How does an antibody grip a surface where acidic and basic side chains lie interspersed with aromatic rings? A charge that suits one neighbour may repel the next, and a nonpolar group may cover polar atoms that need water. This is the problem posed by a largely helical site on a DUF4476 domain-containing protein from Flavobacteriaceae.

The target sequence is: MKLTNDQFEASAYIFEKANGNKKTEYEEELIAESGLAELKPNELKIQIINGLNSGLYSDSNERISAYWTLSKIHDTNLIHDFRKWLKTEFENQEPLAVYQLMIALGNLEEPIFNKNRTGSAFNETELNLRDAENYLKSL

The starting antibody Fv is: VH: QVQLQESGAGLVKPSETLSLTCGVAGGSSSDDLFSWIRQPPGKGLEWIGEIRNMYFTRYNPSLKSRVTISVDTSKSQFSLKLSSVTAADTAVYYCARKDYGRPDKTNKVYWGQGTLVTVSS VL: DIQMTQSPSILSASVGDRVTITCRASQSVRDMLAWYQQKPGKAPTLVIYDASNLESGVPSRFSGTESGTEFTLTISSLQPDDFATYYCQQLYYPPKTFGQGTKLEIK

A model of the two together, with the target as the first chain:
């Protein structure tokens, strides 16, 4: 089923917790209220991946939240999925989604950003699009 | 080096909307929590609210009916809007950034320099 | 809301003194407490995070401890640069409230 925005946030906390990050009482409350606490983290991961791949999330804000949430898993097995989604978001001219996927890939040690960059990627949309394209061509 | 810079009008009339933006200079971060904090002249610090991943907001209940924290996607900045201001909203406004990063990173917090907003006729 | 009560509100001390500032939470905040130093006309700067961890670049004369809901910032030998206002903040549950501050003044 399609996750709500609160459920994406709760999912990120579930994944962070699975990686050993302590959660505040507020974050634990959000997990409990989400209805997702009974799912194993791997089951939740698969549900989000399947939603993305089936086009369930037509709004770019929903896809950005999903990419951010999945990035909290820190799982190199997701590199192929992130690359596929990056290509699609780049082709559809979705620069914020491209940015989020570049952060996800960079956190997995992929050479997604040009090494000469010294500024904040959040503010550098044109450089992000250039580097995403170069990365995709190099594959 | 991460640097934060608040910008916006320094003088706002009563009943109008206070509007500030926070620009981030230097450094790239994988995941950020952005906060707004204010300090009336000669007084203590008050947490206004925060935003994580452009969309997940939390607000001080005392301000919740008047406050919006959001991302300005056209400028890749985050913003504060506070509606229906009174003289009680005169304060130095700070933005702050907490770097959540990868699981092996420390919880660093960076503050902007602050900007005074005066609410006056 | 979680109330953070700092004491004392004003502390007069001399260079070389050992000083202690306390912050008490109205309920548990675990170790999710920060201490900030603020000098006049400047933004606060982080001194201690997670109740007891010294921020990078902060002199080792600063330390933080916790016991239940009571948190303590200690400066073991006060230096001229340490005269400032100090704030605690809980990060456990929104609103992420600050203590009212402790002004540390030269005696």
């Amino acid at each position: 089923m399609k996750l709500t925005n609160d459920q994406f946030e709760a999912s990120a906390y579930i994944f962070e917790k699975a990686n050993g990050n302590k959660k505040t009482e507020y974050e634990e409350e959000l997990i409990a209220e989400s209805g997702l606490a009974e799912l194993k983290p791997n089951e939740l991961k698969i549900q989000i991946i399947n939603g993305l791949n089936s086009g369930l999330y037509s709004d770019s804000n929903e896809r950005i939240s999903a990419y951010w949430t999945l990035s909290k898993i820190h799982d190199t097995n997701l590199i192929h999925d992130f690359r596929k989604w990056l290509k699609t978001e780049f082709e559809n001219q979705e620069p914020l989604a491209v940015y989020q996927l570049m952060i996800a890939l960079g956190n997995l040690e992929e050479p997604i950003f040009n090494k000469n960059r010294t500024g904040s990627a959040f503010n550098e949309t044109e450089l992000n699009l250039r580097d995403a394209e170069n990365y995709l061509k190099s594959l | 080096q991460v640097q934060l810079q608040e910008s916006g009008a320094g003088l706002v009339k009563p009943s109008e909307t206070l509007s500030l933006t926070c620009g981030v200079a230097g450094g790239s971060s994988s995941d950020d929590l952005f906060s707004w904090i204010r300090q009336p002249p000669g007084k203590g610090l008050e947490w206004i609210g925060e935003i994580r991943n452009m969309y997940f907001t939390r607000y001080n209940p005392s301000l919740k009916s008047r406050v919006t924290i959001s991302v300005d996607t056209s400028k890749s900045q985050f913003s504060l809007k506070l509606s229906s201001v009174t003289a009680a909203d005169t304060a130095v406004y700070y933005c702050a950034r907490k770097d959540y990063g990868r699981p092996d990173k420390t919880n660093k917090v960076y503050w902007g320099q602050g900007t005074l907003v005066t609410v006056s006729s | 809301d979680i109330q953070m009560t700092q004491s004392p509100s004003i502390l007069s001390a001399s260079v070389g003194d050992r000083v202690t500032i306390t912050c008490r939470a109205s309920q548990s905040v675990r170790d999710m407490l920060a201490w900030y130093q603020q000098k006049p006309g400047k933004a606060p700067t982080l001194v201690i995070y997670d109740a007891s961890n010294l921020e990078s670049g902060v002199p080792s004369r600063f330390s933080g401890t916790e016991s239940g809901t009571e948190f303590t910032l200690t400066i073991s030998s006060l230096q001229p640069d340490d005269f400032a206002t100090y704030y605690c903040q809980q990060l456990y549950y929104p609103p992420k409230t600050f203590g009212q501050g402790t002004k540390l003044e030269i005696k």

All structures and binding effects here are computed, not measured. Antibody residues are marked heavy or light and numbered sequentially along each chain. Each mutant is compared with the parent sequence, the best design so far, and only an improvement is carried forward.

How would heavy Y55→H with heavy R58→I change the interaction with the target? It likely wouldn't change it, by prediction. Histidine still touches target N61 but loses tyrosine's hydrogen bond to it and its contact with I64. Isoleucine rests against target Y26 without arginine's hydrogen bond there or its salt bridge to E9, so these bonds appear dispensable here.

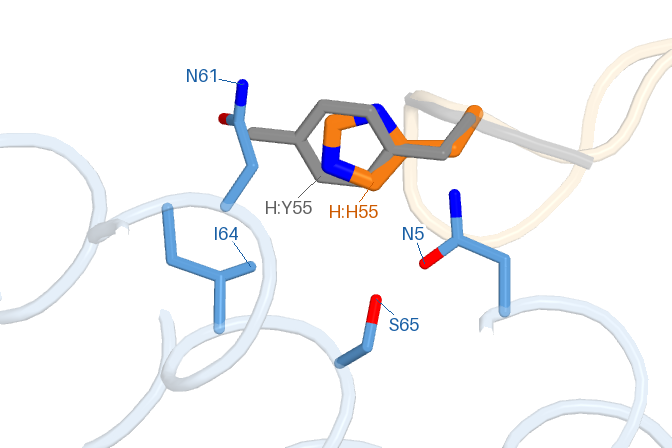
Heavy Y55→H, with the old side chain gray, the new one orange, and target N61, I64 and S65 blue. The close-ups each come from a single predicted structure, whose polar contacts are dashed; the description keeps to bonds found in a majority of the models.

Do heavy G26→Y, F56→I and R58→N together help, hurt or make no difference? They hurt predicted binding. The tyrosine finds no lasting partner, isoleucine loses target N5, and asparagine keeps the hydrogen bond to target Y26 but cannot form the E9 salt bridge. The antibody shifts, gaining hydrogen bonds elsewhere but separating heavy R52 from target E16. No single substitution can be blamed.

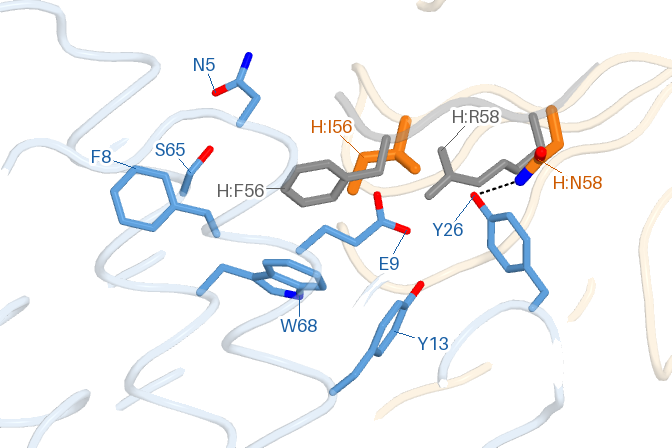
Heavy F56→I and R58→N near target E9, Y26 and W68.

Does heavy R58→Y with light M32→A make a better or a worse binder? A far worse one, as modelled. In the parent sequence, arginine bonds to target E9 and Y26, while methionine lies against target T24. The mutant has no reliable placement, so its contacts cannot explain the drop.

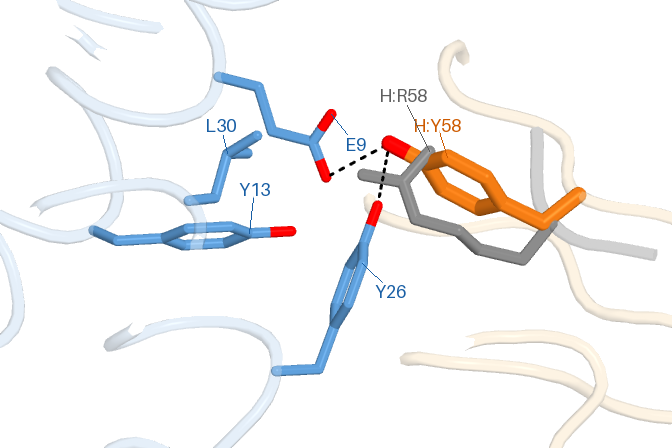
Heavy R58→Y near target E9, Y13 and Y26.

Can heavy R58→K with heavy P103→K be regarded as beneficial? No, the pair is predicted to be inconsequential. Heavy K58 preserves the positive charge, pairing with target E9 and touching Y26. Heavy K103 gives up proline's contact with target H74, and heavy R102 loses its salt bridge to target E109, at no evident net cost.

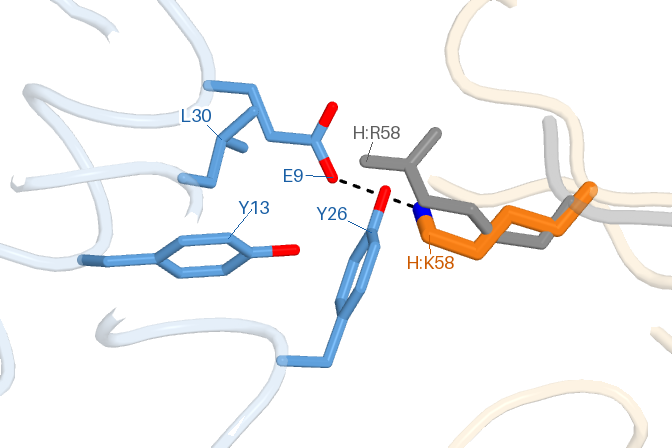
Heavy R58→K near target E9 and Y26.

How would heavy R102→K alone change the interaction? It is expected to leave it much the same. Arginine in this CDR-H3 position touches target H74 and N107 and pairs with E109, whereas the shorter lysine holds nothing steadily. Those contacts apparently contribute little.

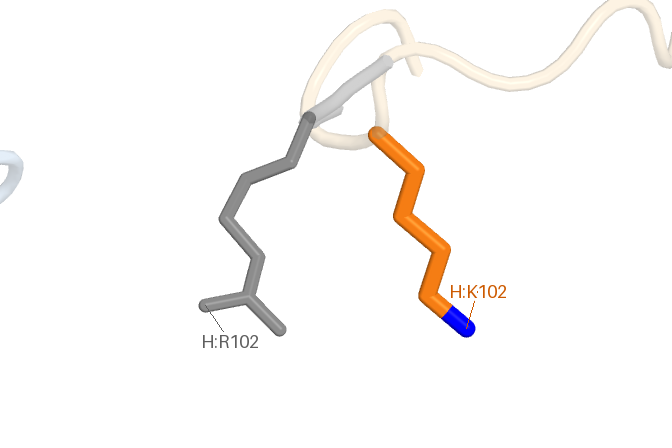
Heavy R102→K, with the old binder laid onto the new pose and no target residue close enough to draw.

Is heavy R58→Y with heavy P103→K helpful, harmful or neutral? Very harmful, in the prediction. No dependable complex shows what becomes of the contacts with target E9, Y26 and H74. Since heavy K103 is tolerated alongside heavy K58, suspicion falls on tyrosine, whose rigid ring may not fit where arginine, lysine and isoleucine do.

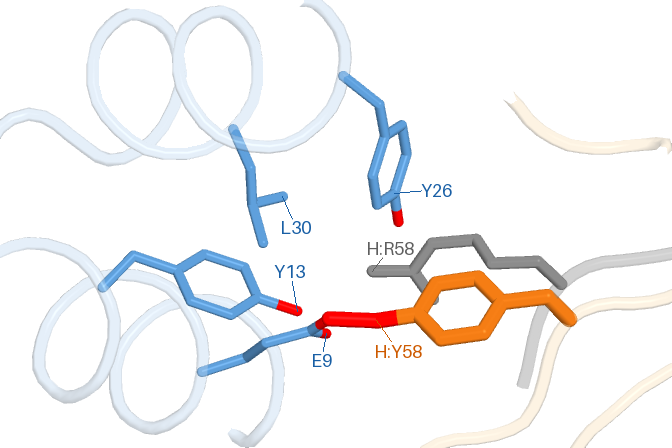
Heavy R58→Y beside target E9, Y26 and L30.

Does heavy S28→F with heavy R58→K give a better or a worse binder? A worse one is predicted, with an uncertain binding position. Serine only grazes target I103 and G119 to A121. Heavy K58 can pair with target E9 in an earlier mutant, so the bulky phenylalanine is the likelier cause.

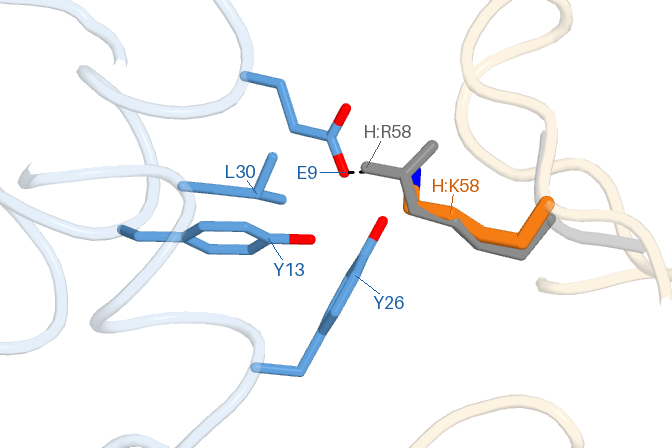
Heavy R58→K beside target E9, Y13 and Y26.

Can heavy Y55→G, R58→Y and R102→W be counted as beneficial? No, they are computed to be severely detrimental. They remove side chains that bond to target N61, E9 and E109, respectively, and no trustworthy arrangement emerges. The effects are entangled, though heavy Y58 again accompanies a steep decline.

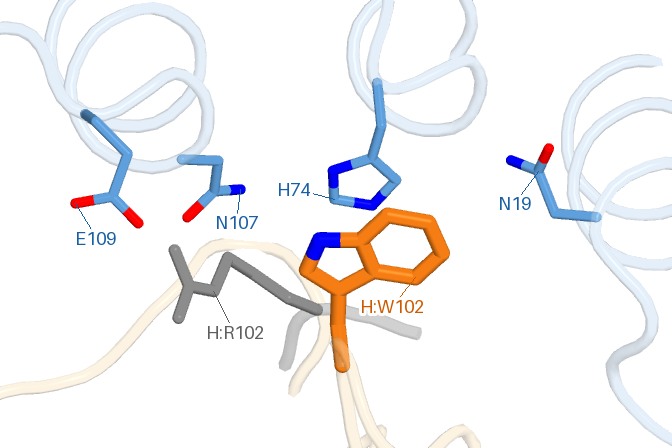
Heavy R102→W near target H74, N107 and E109.

How would light M32→F change the interaction? It would strengthen it, according to the prediction, and the substitution joins the parent sequence. Methionine in this CDR-L1 position touches only target T24, while phenylalanine lies along the loop of K22, K23 and T24. Lysines are hydrocarbon below their charged tips, which may explain why a flat, nonpolar ring suits this stretch.

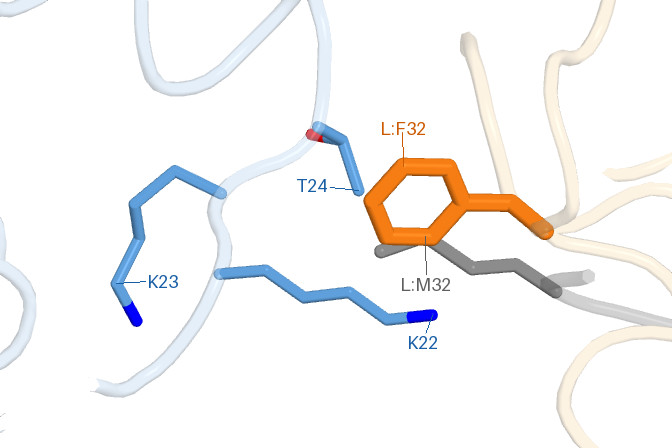
Light M32→F near target K22, K23 and T24.

Do heavy D31→Q, heavy F56→S and light F32→W help or hurt? They hurt modelled binding greatly, leaving the new contacts unknown. Glutamine lacks the charge that pairs aspartate with target K72, serine lacks the ring that covers target N5, E9 and W68, and tryptophan may crowd the target's lysine loop. Any of these could contribute.

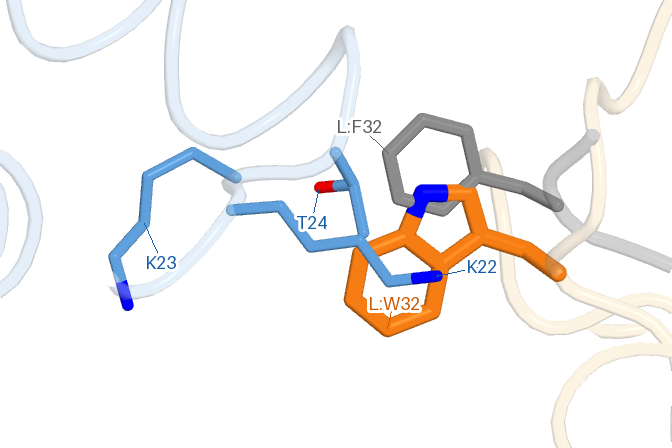
Light F32→W near target K22, K23 and T24.

Do light F32→Y, Y92→K and Y93→P yield a better or a worse binder? A much worse one, by computation, with no credible bound structure. In the parent sequence, the CDR-L3 tyrosines hydrogen-bond to target E25 and E29 and cover T24 to Y26. Losing them is a plausible cause, and proline may distort the loop, but the added hydroxyl at light 32 cannot be judged separately.

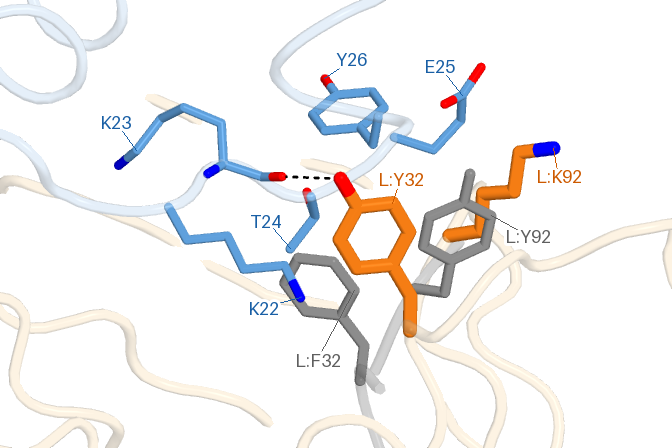
Light F32→Y and Y92→K along target K22 to Y26.

Can light R30→E with light F32→D be regarded as beneficial? No, the pair is predicted to be detrimental. Glutamate gains a salt bridge to target K22, where arginine only brushed K23. Aspartate, however, abandons the ring's broad contact and scarcely reaches target T24. Complementary charge seems a poor substitute for packing here.

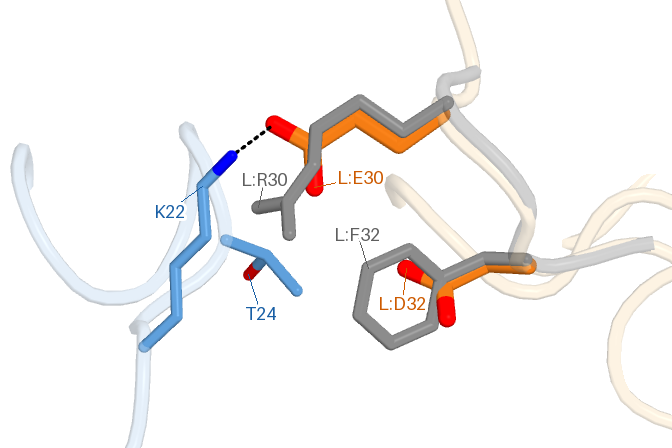
Light R30→E and F32→D near target K22 and T24, with the old binder laid onto the new pose.

How would heavy M54→N change the interaction? It would weaken it, as modelled. Methionine in CDR-H2 leans on target F122, which the shorter, polar asparagine hardly reaches. Framework residue heavy V71 also loses target F122, suggesting that a small hydrophobic cluster supports this pose.

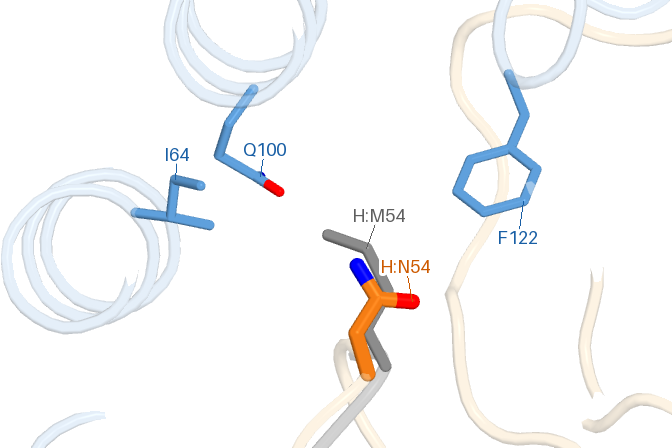
Heavy M54→N near target I64, Q100 and F122.

Is heavy F56→W with heavy P103→H helpful, harmful or neutral? Harmful to predicted binding. Tryptophan keeps phenylalanine's partners, reaches target F8 and hydrogen-bonds to target N5, while histidine loses target H74. That loss is tolerated in an earlier mutant, so the contacts do not explain the result.

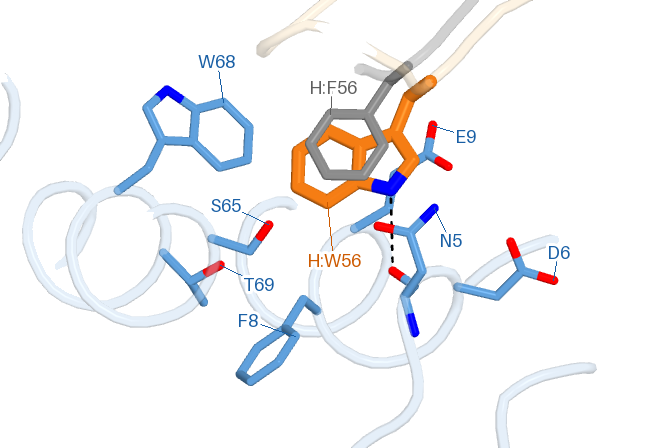
Heavy F56→W among target N5, F8, E9 and W68.

Does heavy D31→G with heavy Y55→N make a better or a worse binder? A better one is predicted, and both enter the parent sequence. Glycine removes a negative charge close to target E16, while neighbouring heavy D32 takes over the hydrogen bond to target W68 and the salt bridge to K72. Asparagine trades target N61 and I64 for a hydrogen bond to S65. Relieved repulsion or the new bond could account for the gain.

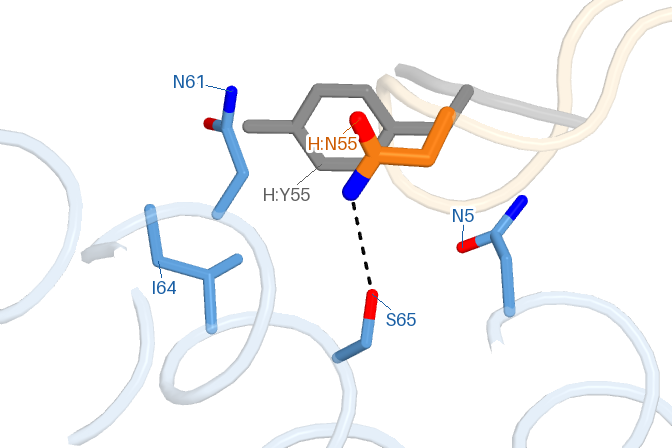
Heavy Y55→N near target N61, I64 and S65.

Can heavy M54→N, heavy R102→F and light Y92→N be considered beneficial? Yes, together they improve computed binding and are all carried forward. The pose shifts, and light N92 keeps a hydrogen bond to target E25 while adding backbone-mediated bonds with T24 and E25. Light R30 now also pairs with target E25. Heavy F102 exchanges target N107 and E109 for H74. Heavy N54 loses target F122 and is unfavorable alone in an earlier parent sequence, so the other changes may compensate for it.

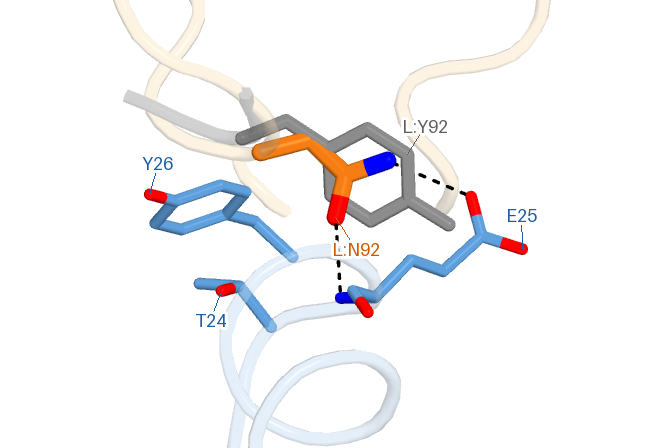
Light Y92→N near target T24, E25 and Y26.

How would heavy F56→M with light F32→L change the interaction? It is expected to weaken it. Of target N5, F8, E9 and W68, methionine retains only E9, and leucine loses target K23. Small gains elsewhere apparently cannot replace the rings' broad surfaces, although neither substitution is tested alone.

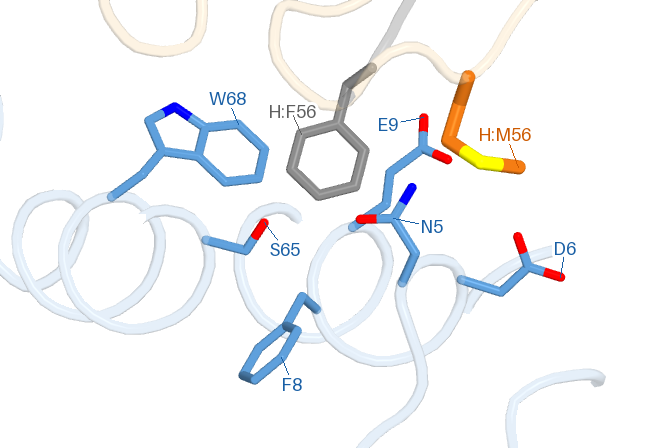
Heavy F56→M among target N5, F8, E9 and W68.

The best design overall carries heavy D31→G, M54→N, Y55→N and R102→F with light M32→F and Y92→N. It is predicted to bind far better than the start, through a confidently modelled interface.

Its sequence is: VH: QVQLQESGAGLVKPSETLSLTCGVAGGSSSGDLFSWIRQPPGKGLEWIGEIRNNNFTRYNPSLKSRVTISVDTSKSQFSLKLSSVTAADTAVYYCARKDYGFPDKTNKVYWGQGTLVTVSS VL: DIQMTQSPSILSASVGDRVTITCRASQSVRDFLAWYQQKPGKAPTLVIYDASNLESGVPSRFSGTESGTEFTLTISSLQPDDFATYYCQQLNYPPKTFGQGTKLEIK

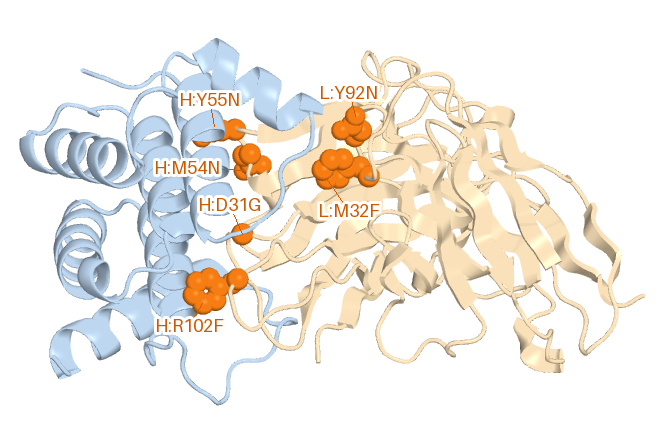
The whole final complex, with the target pale blue, the binder pale orange and side chains that differ from the start as orange spheres.

What, then, does this target want from a binder? The predictions favor phenylalanine at light 32 against target K22 to T24, the only gain traced to a single substitution, and at heavy 56 against target N5, F8, E9 and W68. Polar partners surround these rings: light N92, R30 and Y93 for target E25 and E29, light D31 and D50 for target K22, and heavy R52 and R58 for target E16 and E9. Heavy G31 and N55 are favored as a pair, while heavy 102 accepts varied side chains.

The predictions argue against tyrosine at heavy 58 and against replacing either key phenylalanine, even with a larger ring, though this evidence comes from combined substitutions. They also discourage trading packing on the target's lysine loop for acidic charges, or giving up target F122 with nothing in return.